Side-chain changes in a minibinder against a spider GOLD domain protein

The starting design is a helical minibinder of 64 residues, modelled against a GOLD domain-containing protein from Araneidae.

Target sequence: MSRGCKKLTLASDAEKLTVKPFSKEEIHFEVMEENSYLEWEFEMKNKDIDFSLLFRRESSEYFEPIEIIPKQRIDANDEPQKGCFKCEKAGIYTMIFDNTYSWIYSKEVYYRAEIKGLRNDEIYSFT

Starting binder sequence: QSLLDIFEKMSSKDRKKFIKLLQKLAETEDEREIIKIIRQMYKIFKGEDAEEFMKLLEEEEENQ

The two are predicted to dock like this:
Amino acid sequence: MSRGCKKLTLASDAEKLTVKPFSKEEIHFEVMEENSYLEWEFEMKNKDIDFSLLFRRESSEYFEPIEIIPKQRIDANDEPQKGCFKCEKAGIYTMIFDNTYSWIYSKEVYYRAEIKGLRNDEIYSFT
Amino acid sequence: QSLLDIFEKMSSKDRKKFIKLLQKLAETEDEREIIKIIRQMYKIFKGEDAEEFMKLLEEEEENQ
């Protein structure tokens, strides 16, 4: 079955992330101010990846992370994934691109993500 | 049948060779090189173990 090379739909400024076999890539966002927003977009060039979003307070590692988005398989035939999550609590938000289920193939993820603090940034931008 | 199950059956010598080939796979994205590495892995196995390896390979190809 050919899932072939599909043309990417994200802007050319998207970051390319290569996730090796038996590996995962974690992108950590340290959120200091409550009610910030985490925004992201990503798509696969070909093949698939497991995606999840976790939250952990910056306290001891004794606490299990909270699954904001449970692990889900995304492949190149899916539409580009877009999300916007209100980070009501301060802590570490982690986007995970998981390829631990593959032992042969690296995966290419094209993505953008950022934390936005609307209240303070908007005020300073207008002044 | 998992890759770990096959790995645990291997001799220490064959495990070392297999791990080196896995490391090479992780560093290459070229399909021709991947095929060459897979062929080298296949040569490690005999008889029933070779059939088990082929099943794992088929499962990997189906799930991508």
């Amino acid at each position: 079955m050919s899932r072939g090379c599909k043309k990417l739909t994200l802007a050319s400024d998207a970051e390319k992330l290569t996730v090796k076999p038996f590996s995962k890539e974690e992108i950590h966002f340290e959120v200091m101010e409550e009610n910030s927003y985490l925004e992201w977009e990503f798509e696969m060039k070909n093949k698939d990846i497991d995606f999840s979003l976790l939250f952990r307070r910056e306290s001891s590692e004794y606490f299990e992370p909270i699954e904001i988005i449970p692990k889900q398989r995304i492949d190149a035939n899916d539409e580009p994934q877009k999300g916007c999550f209100k980070c009501e609590k301060a802590g570490i938000y982690t986007m995970i691109f998981d390829n631990t289920y593959s032992w042969i193939y690296s995966k290419e993820v094209y993505y953008r993500a950022e934390i936005k603090g609307l209240r303070n940034d908007e005020i300073y931008s207008f002044t | 049948q998992s890759l770990l199950d096959i790995f645990e059956k291997m001799s220490s010598k064959d495990r070392k060779k297999f791990i080196k080939l896995l490391q090479k796979l992780a560093e290459t994205e070229d399909e021709r090189e991947i095929i060459k590495i897979i062929r080298q892995m296949y040569k490690i196995f005999k008889g029933e173990d070779a059939e088990e390896f082929m099943k794992l390979l088929e499962e990997e190809e189906e799930n991508q």

The binder sits mainly against target loops. Its L3, L22, L25, M41, F53 and L57 gather around target W103, with L3 also reaching target F22, and L25 and I38 meeting target I104. Binder E60, E61 and Q64 add hydrogen bonds around target S102 to K107, and binder E27 forms a salt bridge with target K20.

None of these binders has been made or tested, so all structures and effects on binding are predictions. Each candidate is built from the baseline, the best design up to that point, and compared with it. Substituted positions always belong to the binder.

Candidate 1. The substitutions are E to D at position 29 and Q to L at position 64. Binder E29 lies near the like-charged target E108, while the terminal Q64 rests against target K47 and Y105 and hydrogen-bonds to target K107. The candidate comes out far behind in the prediction, with no reliable placement on the target. Aspartate keeps the negative charge and leucine gives up the hydrogen-bonding amide, but their effects cannot be separated.

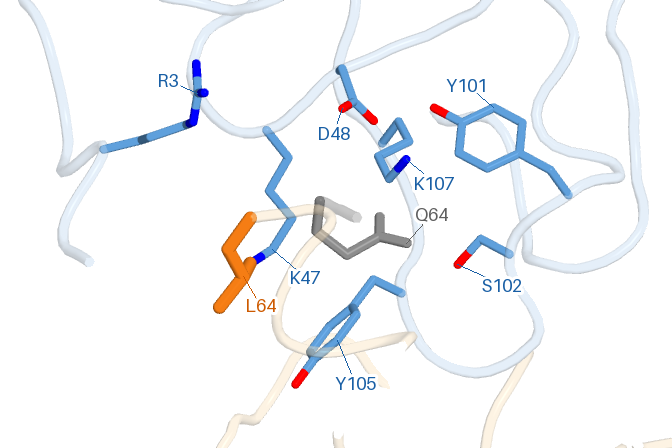
Q to L at position 64, overlaid on the earlier pose near target K47, Y105 and K107, with the old side chain gray, the new one orange and target residues blue. The close-ups each come from a single predicted structure, whose polar contacts are dashed; a bond that most other predictions lack is treated as absent in the text.

Candidate 2. Helix 4 takes F to W at position 53 and E to S at position 60. F53 touches target W103, and E60 lies along target S102 to Y105, hydrogen-bonding to S102 and the backbone of W103 and I104. Predicted binding is much weaker, and the pose is uncertain. Serine is probably too short to maintain those bonds, and the larger ring may also crowd the site.

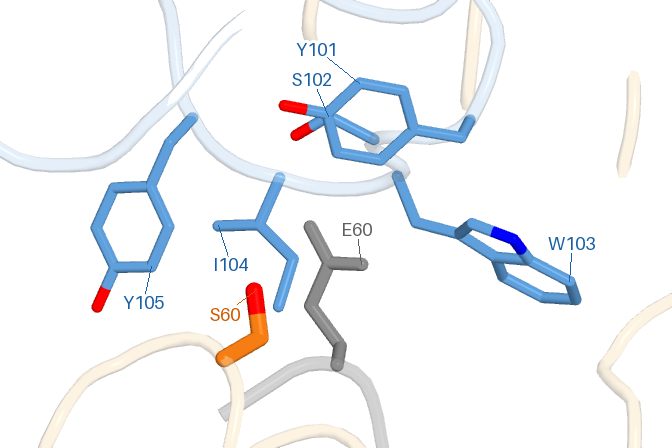
E to S at position 60, beside target S102, W103, I104 and Y105.

Candidate 3. This pairs L to H at position 56 with E to I at position 61. L56 only grazes target W103, whereas E61 leans on target Y105 and hydrogen-bonds to it. The calculation strongly disfavors the pair and finds no dependable pose. Isoleucine cannot make that side-chain bond and histidine puts a rigid, polar ring near the tryptophan, but neither is shown to be the cause.

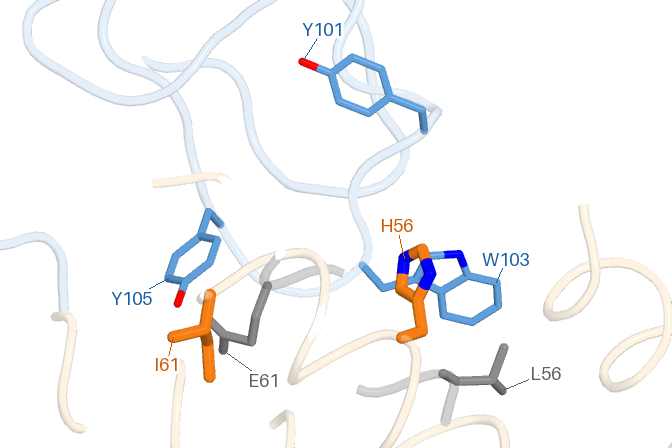
E to I at position 61 and L to H at position 56, with target W103 and Y105.

Candidate 4. Helix 1 takes L to P at position 3 and L to M at position 4. L3 touches target F22 and W103, and L4 has no lasting target contact. The candidate comes out ahead in the prediction and becomes the baseline. The binder shifts, laying P3 along target T100 to W103, while M4 meets target F22 and T100 and forms a backbone-to-backbone hydrogen bond with T100. Binder I6 now reaches target W103, and binder F7 reaches both F22 and W103. Binder L25 leaves target W103, binder I38 leaves target I104, and the like-charge pairing at binder E29 disappears. Proline is often tolerated in a helix's first turn and may help seat this end against the loop, though the gain belongs to both substitutions together.

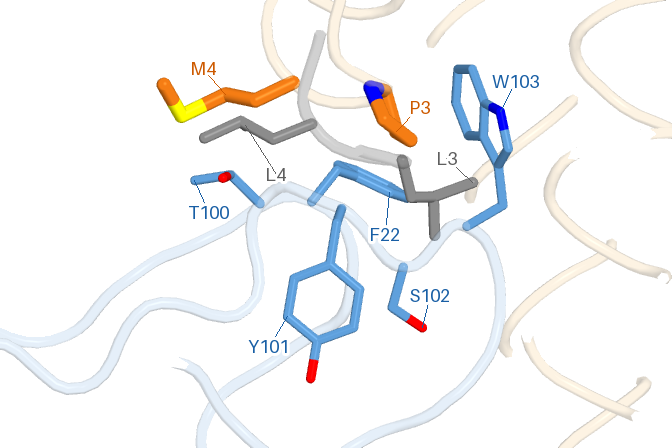
L to P at position 3 and L to M at position 4, with the old binder overlaid on the new pose near target F22 and T100 to W103.

Candidate 5. In helix 2, the substitutions are K to S at position 13 and F to I at position 18. K13 makes no persistent contact, while F18 lies against target F22 and W103. Predicted binding is far weaker, and the binder has no settled position. Losing a flat ring beside the target's aromatics is a plausible cause, although serine could also destabilize the helix.

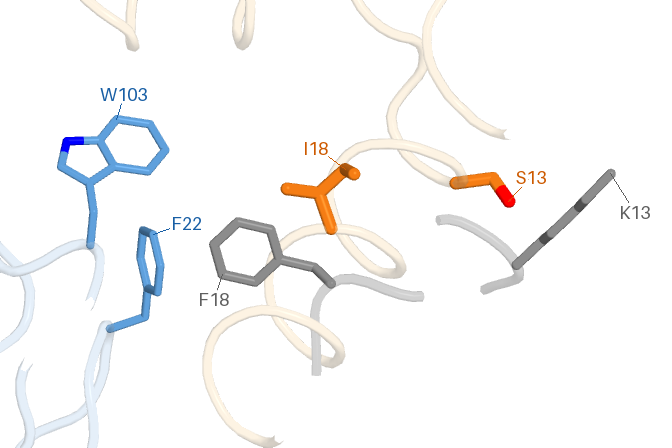
F to I at position 18 and K to S at position 13, with target F22 and W103.

Candidate 6. Here F to M at position 7 accompanies L to E at position 56. In the baseline, F7 contacts target F22 and W103, and L56 sits against W103. The pair falls well behind in the prediction and cannot be placed with confidence. Removing a ring from this hydrophobic patch could be costly, as could bringing a charge into it.

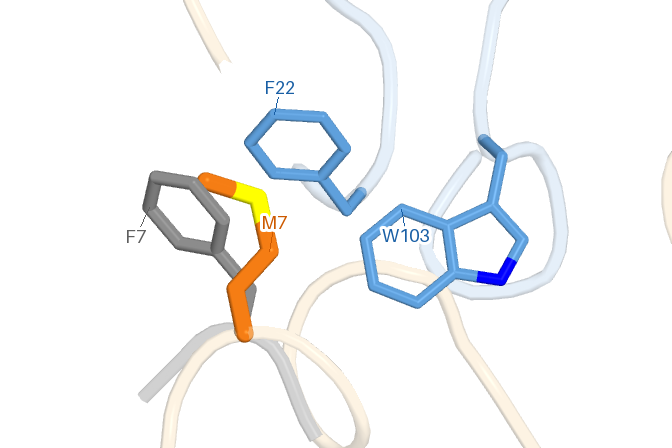
F to M at position 7, overlaid on the earlier pose beside target F22 and W103.

Candidate 7. The single substitution is E to Q at position 60, where the glutamate hydrogen-bonds to target S102 and touches target S102 and Y105. The calculation heavily disfavors it, leaving the pose unresolved. Glutamine has nearly the same size and shape, so the loss suggests that this loop needs the carboxylate, with its charge and two accepting oxygens.

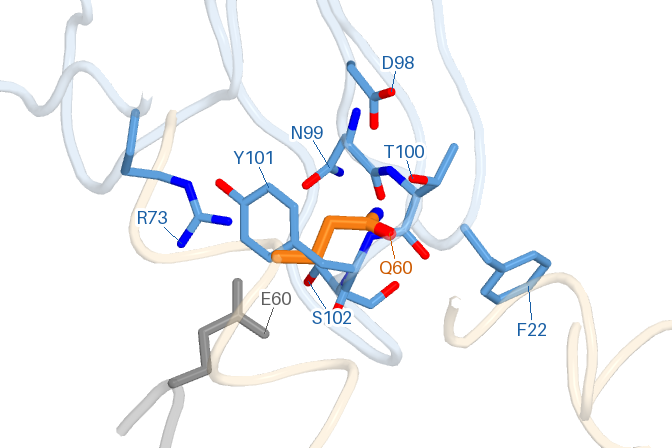
E to Q at position 60, overlaid on the earlier pose, with target F22 and D98 to S102.

Candidate 8. This combines P to H at position 3 with E to D at position 60. P3 lines target T100 to W103, and E60 bonds to target S102. Predicted binding drops sharply, and no trustworthy pose emerges. Aspartate keeps the charge but is one carbon shorter and may fall short of the loop. The bulkier histidine could equally disturb the fit of helix 1.

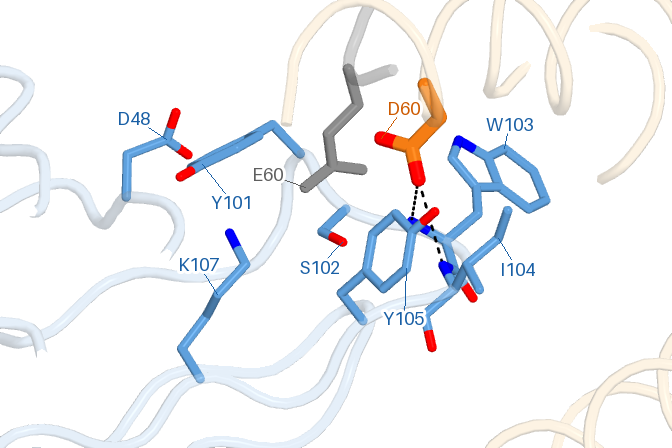
E to D at position 60, near target S102, W103, I104 and Y105.

Candidate 9. The substitution is E to W at position 60, again replacing the side chain that meets target S102 and Y105. It lands far behind in the prediction, without a credible binding position. A large ring evidently does not make up for the carboxylate, in keeping with a site that needs a specific polar partner.

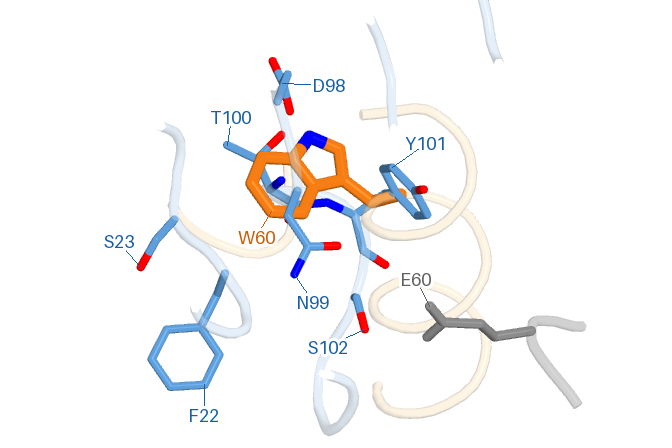
E to W at position 60, overlaid on the earlier pose, with target F22, S23 and D98 to S102.

Candidate 10. The substitution is L to Q at position 56, where leucine makes a nonpolar contact with target W103. Predicted binding is stronger, and the candidate becomes the baseline. Q56 hydrogen-bonds to target W103, and binder Q64 gains contact with target Y105. A flexible, neutral amide probably suits this spot because it satisfies a polar group on the tryptophan without adding charge. Histidine and glutamate appeared here only alongside other substitutions, so their own effects remain unknown.

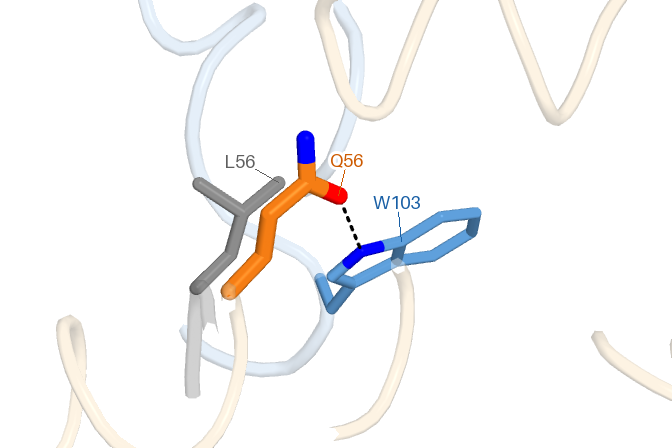
L to Q at position 56, beside target W103.

Candidate 11. F to M at position 18 is joined by E to I at position 61. F18 touches target F22 and W103, and E61 hydrogen-bonds to target Y105. The candidate is strongly disfavored by the calculation, and its placement is unreliable. As in candidate 5, position 18 loses its ring, which may matter, but the simultaneous change at 61 prevents a firm assignment.

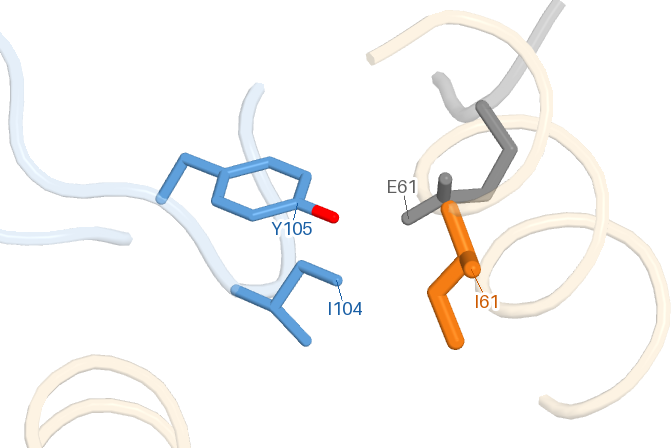
E to I at position 61, near target I104 and Y105.

Candidate 12. Helix 4 takes F to L at position 53 and L to Q at position 57. F53 rests against target W103, and L57 against target I104. Predicted binding is much weaker, with no clear pose. One substitution shrinks a hydrophobic side chain and the other makes one polar, so either could loosen the cover over these target residues or the binder's own core.

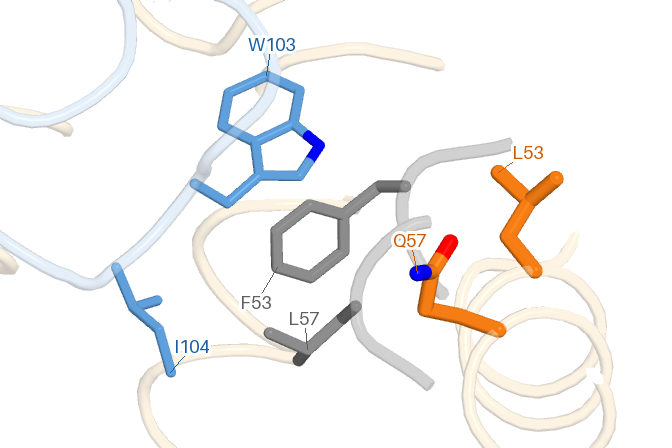
L to Q at position 57 and F to L at position 53, overlaid on the earlier pose by target W103 and I104.

Candidate 13. The substitutions are I to L at position 6 and F to L at position 7. Both original residues touch target W103, and F7 also touches target F22. The prediction puts the candidate far behind and leaves its position in doubt. Both side chains stay hydrophobic, which suggests that shape matters on this face of helix 1.

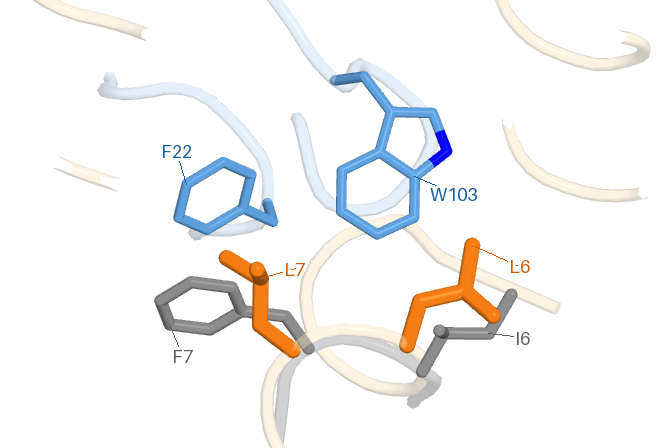
F to L at position 7 and I to L at position 6, overlaid on the earlier pose by target F22 and W103.

Candidate 14. This pairs F to K at position 7 with Q to E at position 64. F7 sits against target F22 and W103, while Q64 now touches target K47 and Y105 and hydrogen-bonds to target D48. The calculation disfavors it by a wide margin and yields no convincing pose. Lysine brings charge to an aromatic patch, and glutamate may be repelled by target D48, so either could contribute.

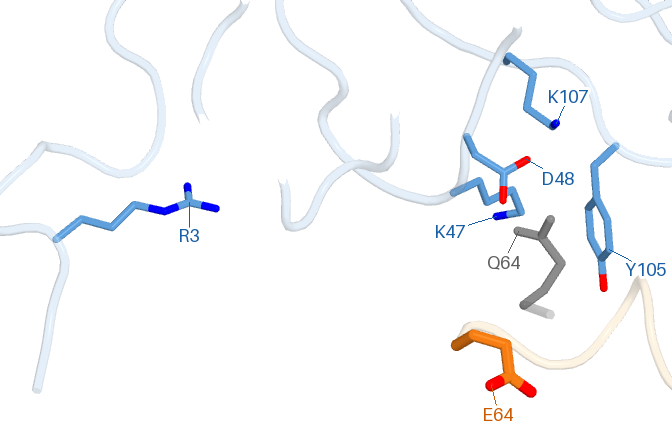
Q to E at position 64, near target K47, D48 and Y105.

Candidate 15. Here I to M at position 6 comes with F to L at position 45. I6 in helix 1 and F45 in a binder loop both contact target W103. Predicted binding weakens greatly, and the binder finds no definite seat. Trading a branched side chain for a flexible one, and a ring for a smaller group, may spoil the enclosure around the tryptophan.

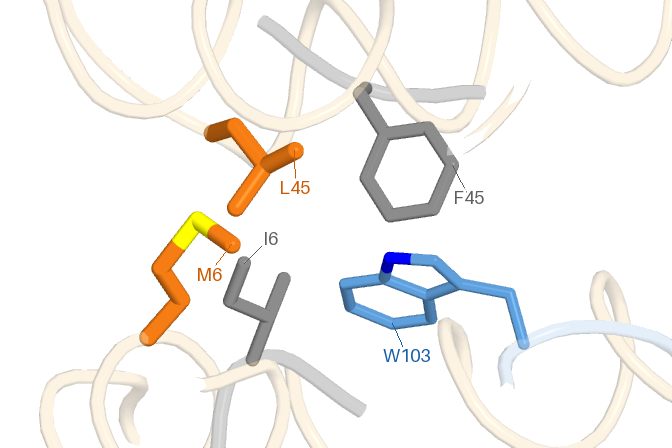
I to M at position 6 and F to L at position 45, around target W103.

Candidate 16. The substitutions are I to L at position 6 and S to A at position 12. I6 touches target W103, while S12 has no regular target contact. The candidate comes out far behind in the prediction. L6 still meets target W103, and A12 stays clear of the interface. Binder P3 gains target F22 and binder L57 gains target W103, but P3 leaves target T100 and S102, and binder M4 loses its backbone bond to T100. Helix 1 seems to sit less well, whether through the altered branching at 6 or an indirect effect of alanine.

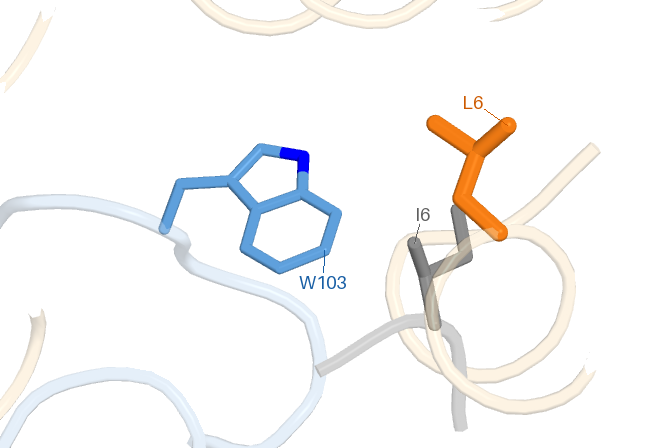
I to L at position 6, beside target W103.

Candidate 17. F to L at position 7 is made alone, replacing the ring that contacts target F22 and W103. It is strongly disfavored by the calculation. L7 keeps both partners, and binder L22 gains target W103. However, binder M4 loses its backbone bond to target T100, binder F18 leaves target F22, and binder L22 leaves target P21. The phenylalanine therefore appears to hold neighboring contacts in place as well as making its own.

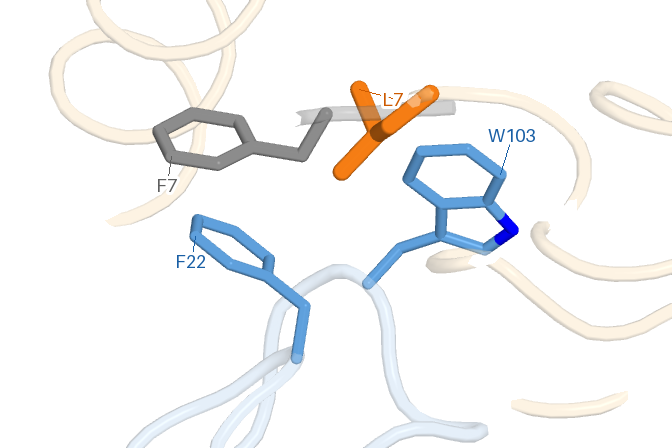
F to L at position 7, beside target F22 and W103.

Candidate 18. This combines L to V at position 22 with E to I at position 61. Binder L22 touches target P21, F22 and I104, and E61 rests on and hydrogen-bonds to target Y105. The calculation favors the pair, which becomes the baseline. V22 keeps target F22 and I104 but not P21, I61 only brushes target I104 and Y105, and binder F7 loses contact with target W103. These contacts do not explain the gain, and neither substitution can claim it alone. The glutamate at 61 is dispensable here, however, which casts suspicion on the accompanying substitutions in candidates 3 and 11.

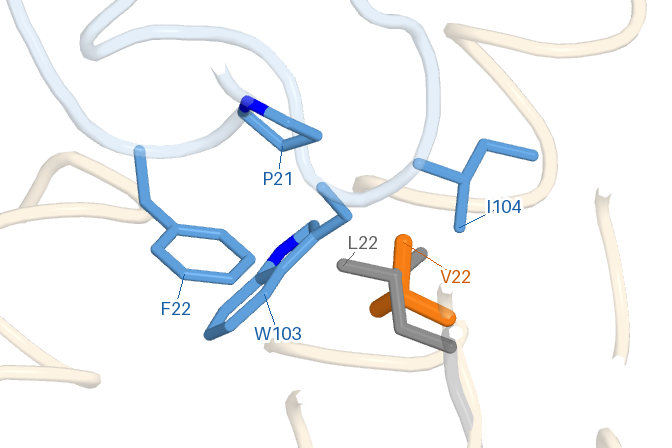
L to V at position 22, near target P21, F22, W103 and I104.

Candidate 19. The substitutions are F to L at position 7 and I to M at position 19, both at residues that touch target F22. Predicted binding is far weaker. L7 and M19 retain that contact and binder P3 gains it, while binder V22 loses target I104. The result agrees with the cost of leucine in candidate 17, although methionine may contribute.

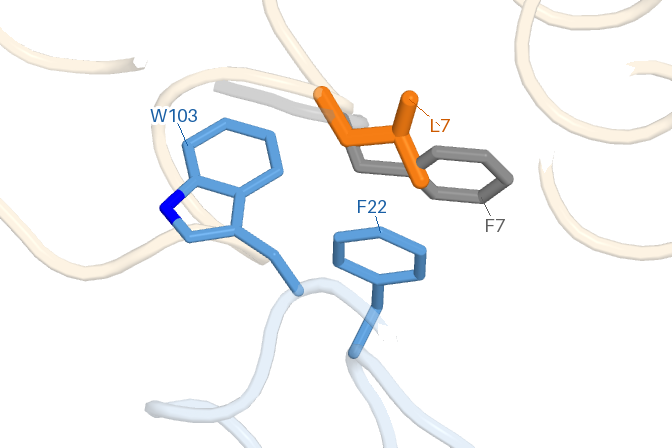
F to L at position 7, with target F22 and W103.

The best design overall is candidate 18, which carries P3, M4, V22, Q56 and I61. It comes out far ahead of the starting design in the prediction, and its interface is modelled with confidence.

Final binder sequence: QSPMDIFEKMSSKDRKKFIKLVQKLAETEDEREIIKIIRQMYKIFKGEDAEEFMKQLEEEIENQ

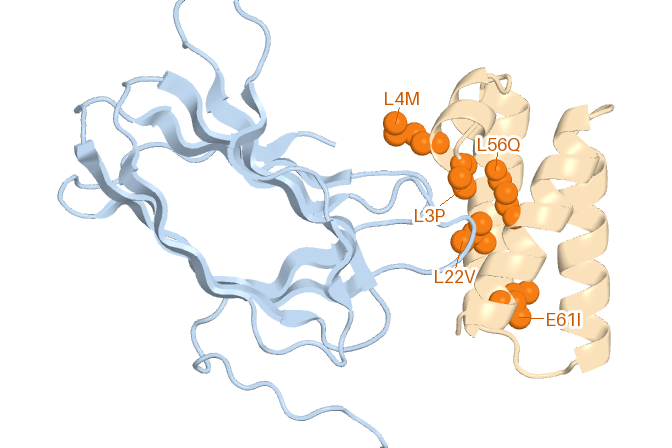
The whole final complex, with the target pale blue, the binder pale orange and side chains that differ from the start as orange spheres.

The predictions favor a closely fitted hydrophobic surface around target F22, W103 and I104. Binder I6, F18, F45 and F53 surround W103, binder F7, F18, I19 and V22 meet F22, and binder V22, L25 and L57 cover I104. The case for an aromatic ring is clearest at position 7, while the support at 18, 45 and 53 comes only from paired substitutions. At the start of helix 1, the favored combination is P3 and M4, lying along the target loop with a backbone hydrogen bond to target T100.

Among the polar contacts, the calculation favors glutamate at binder position 60, bonding to target S102 and the W103 backbone, and glutamine at 56, bonding to target W103. Binder Q64 remains against target K47 and Y105, while position 61 can do without its hydrogen bond, at least alongside V22. The predictions argue most directly against replacing E60, even with glutamine, or reducing F7 to leucine. They also counsel against charge in the aromatic patch, and against assuming that one hydrophobic side chain can stand in for another.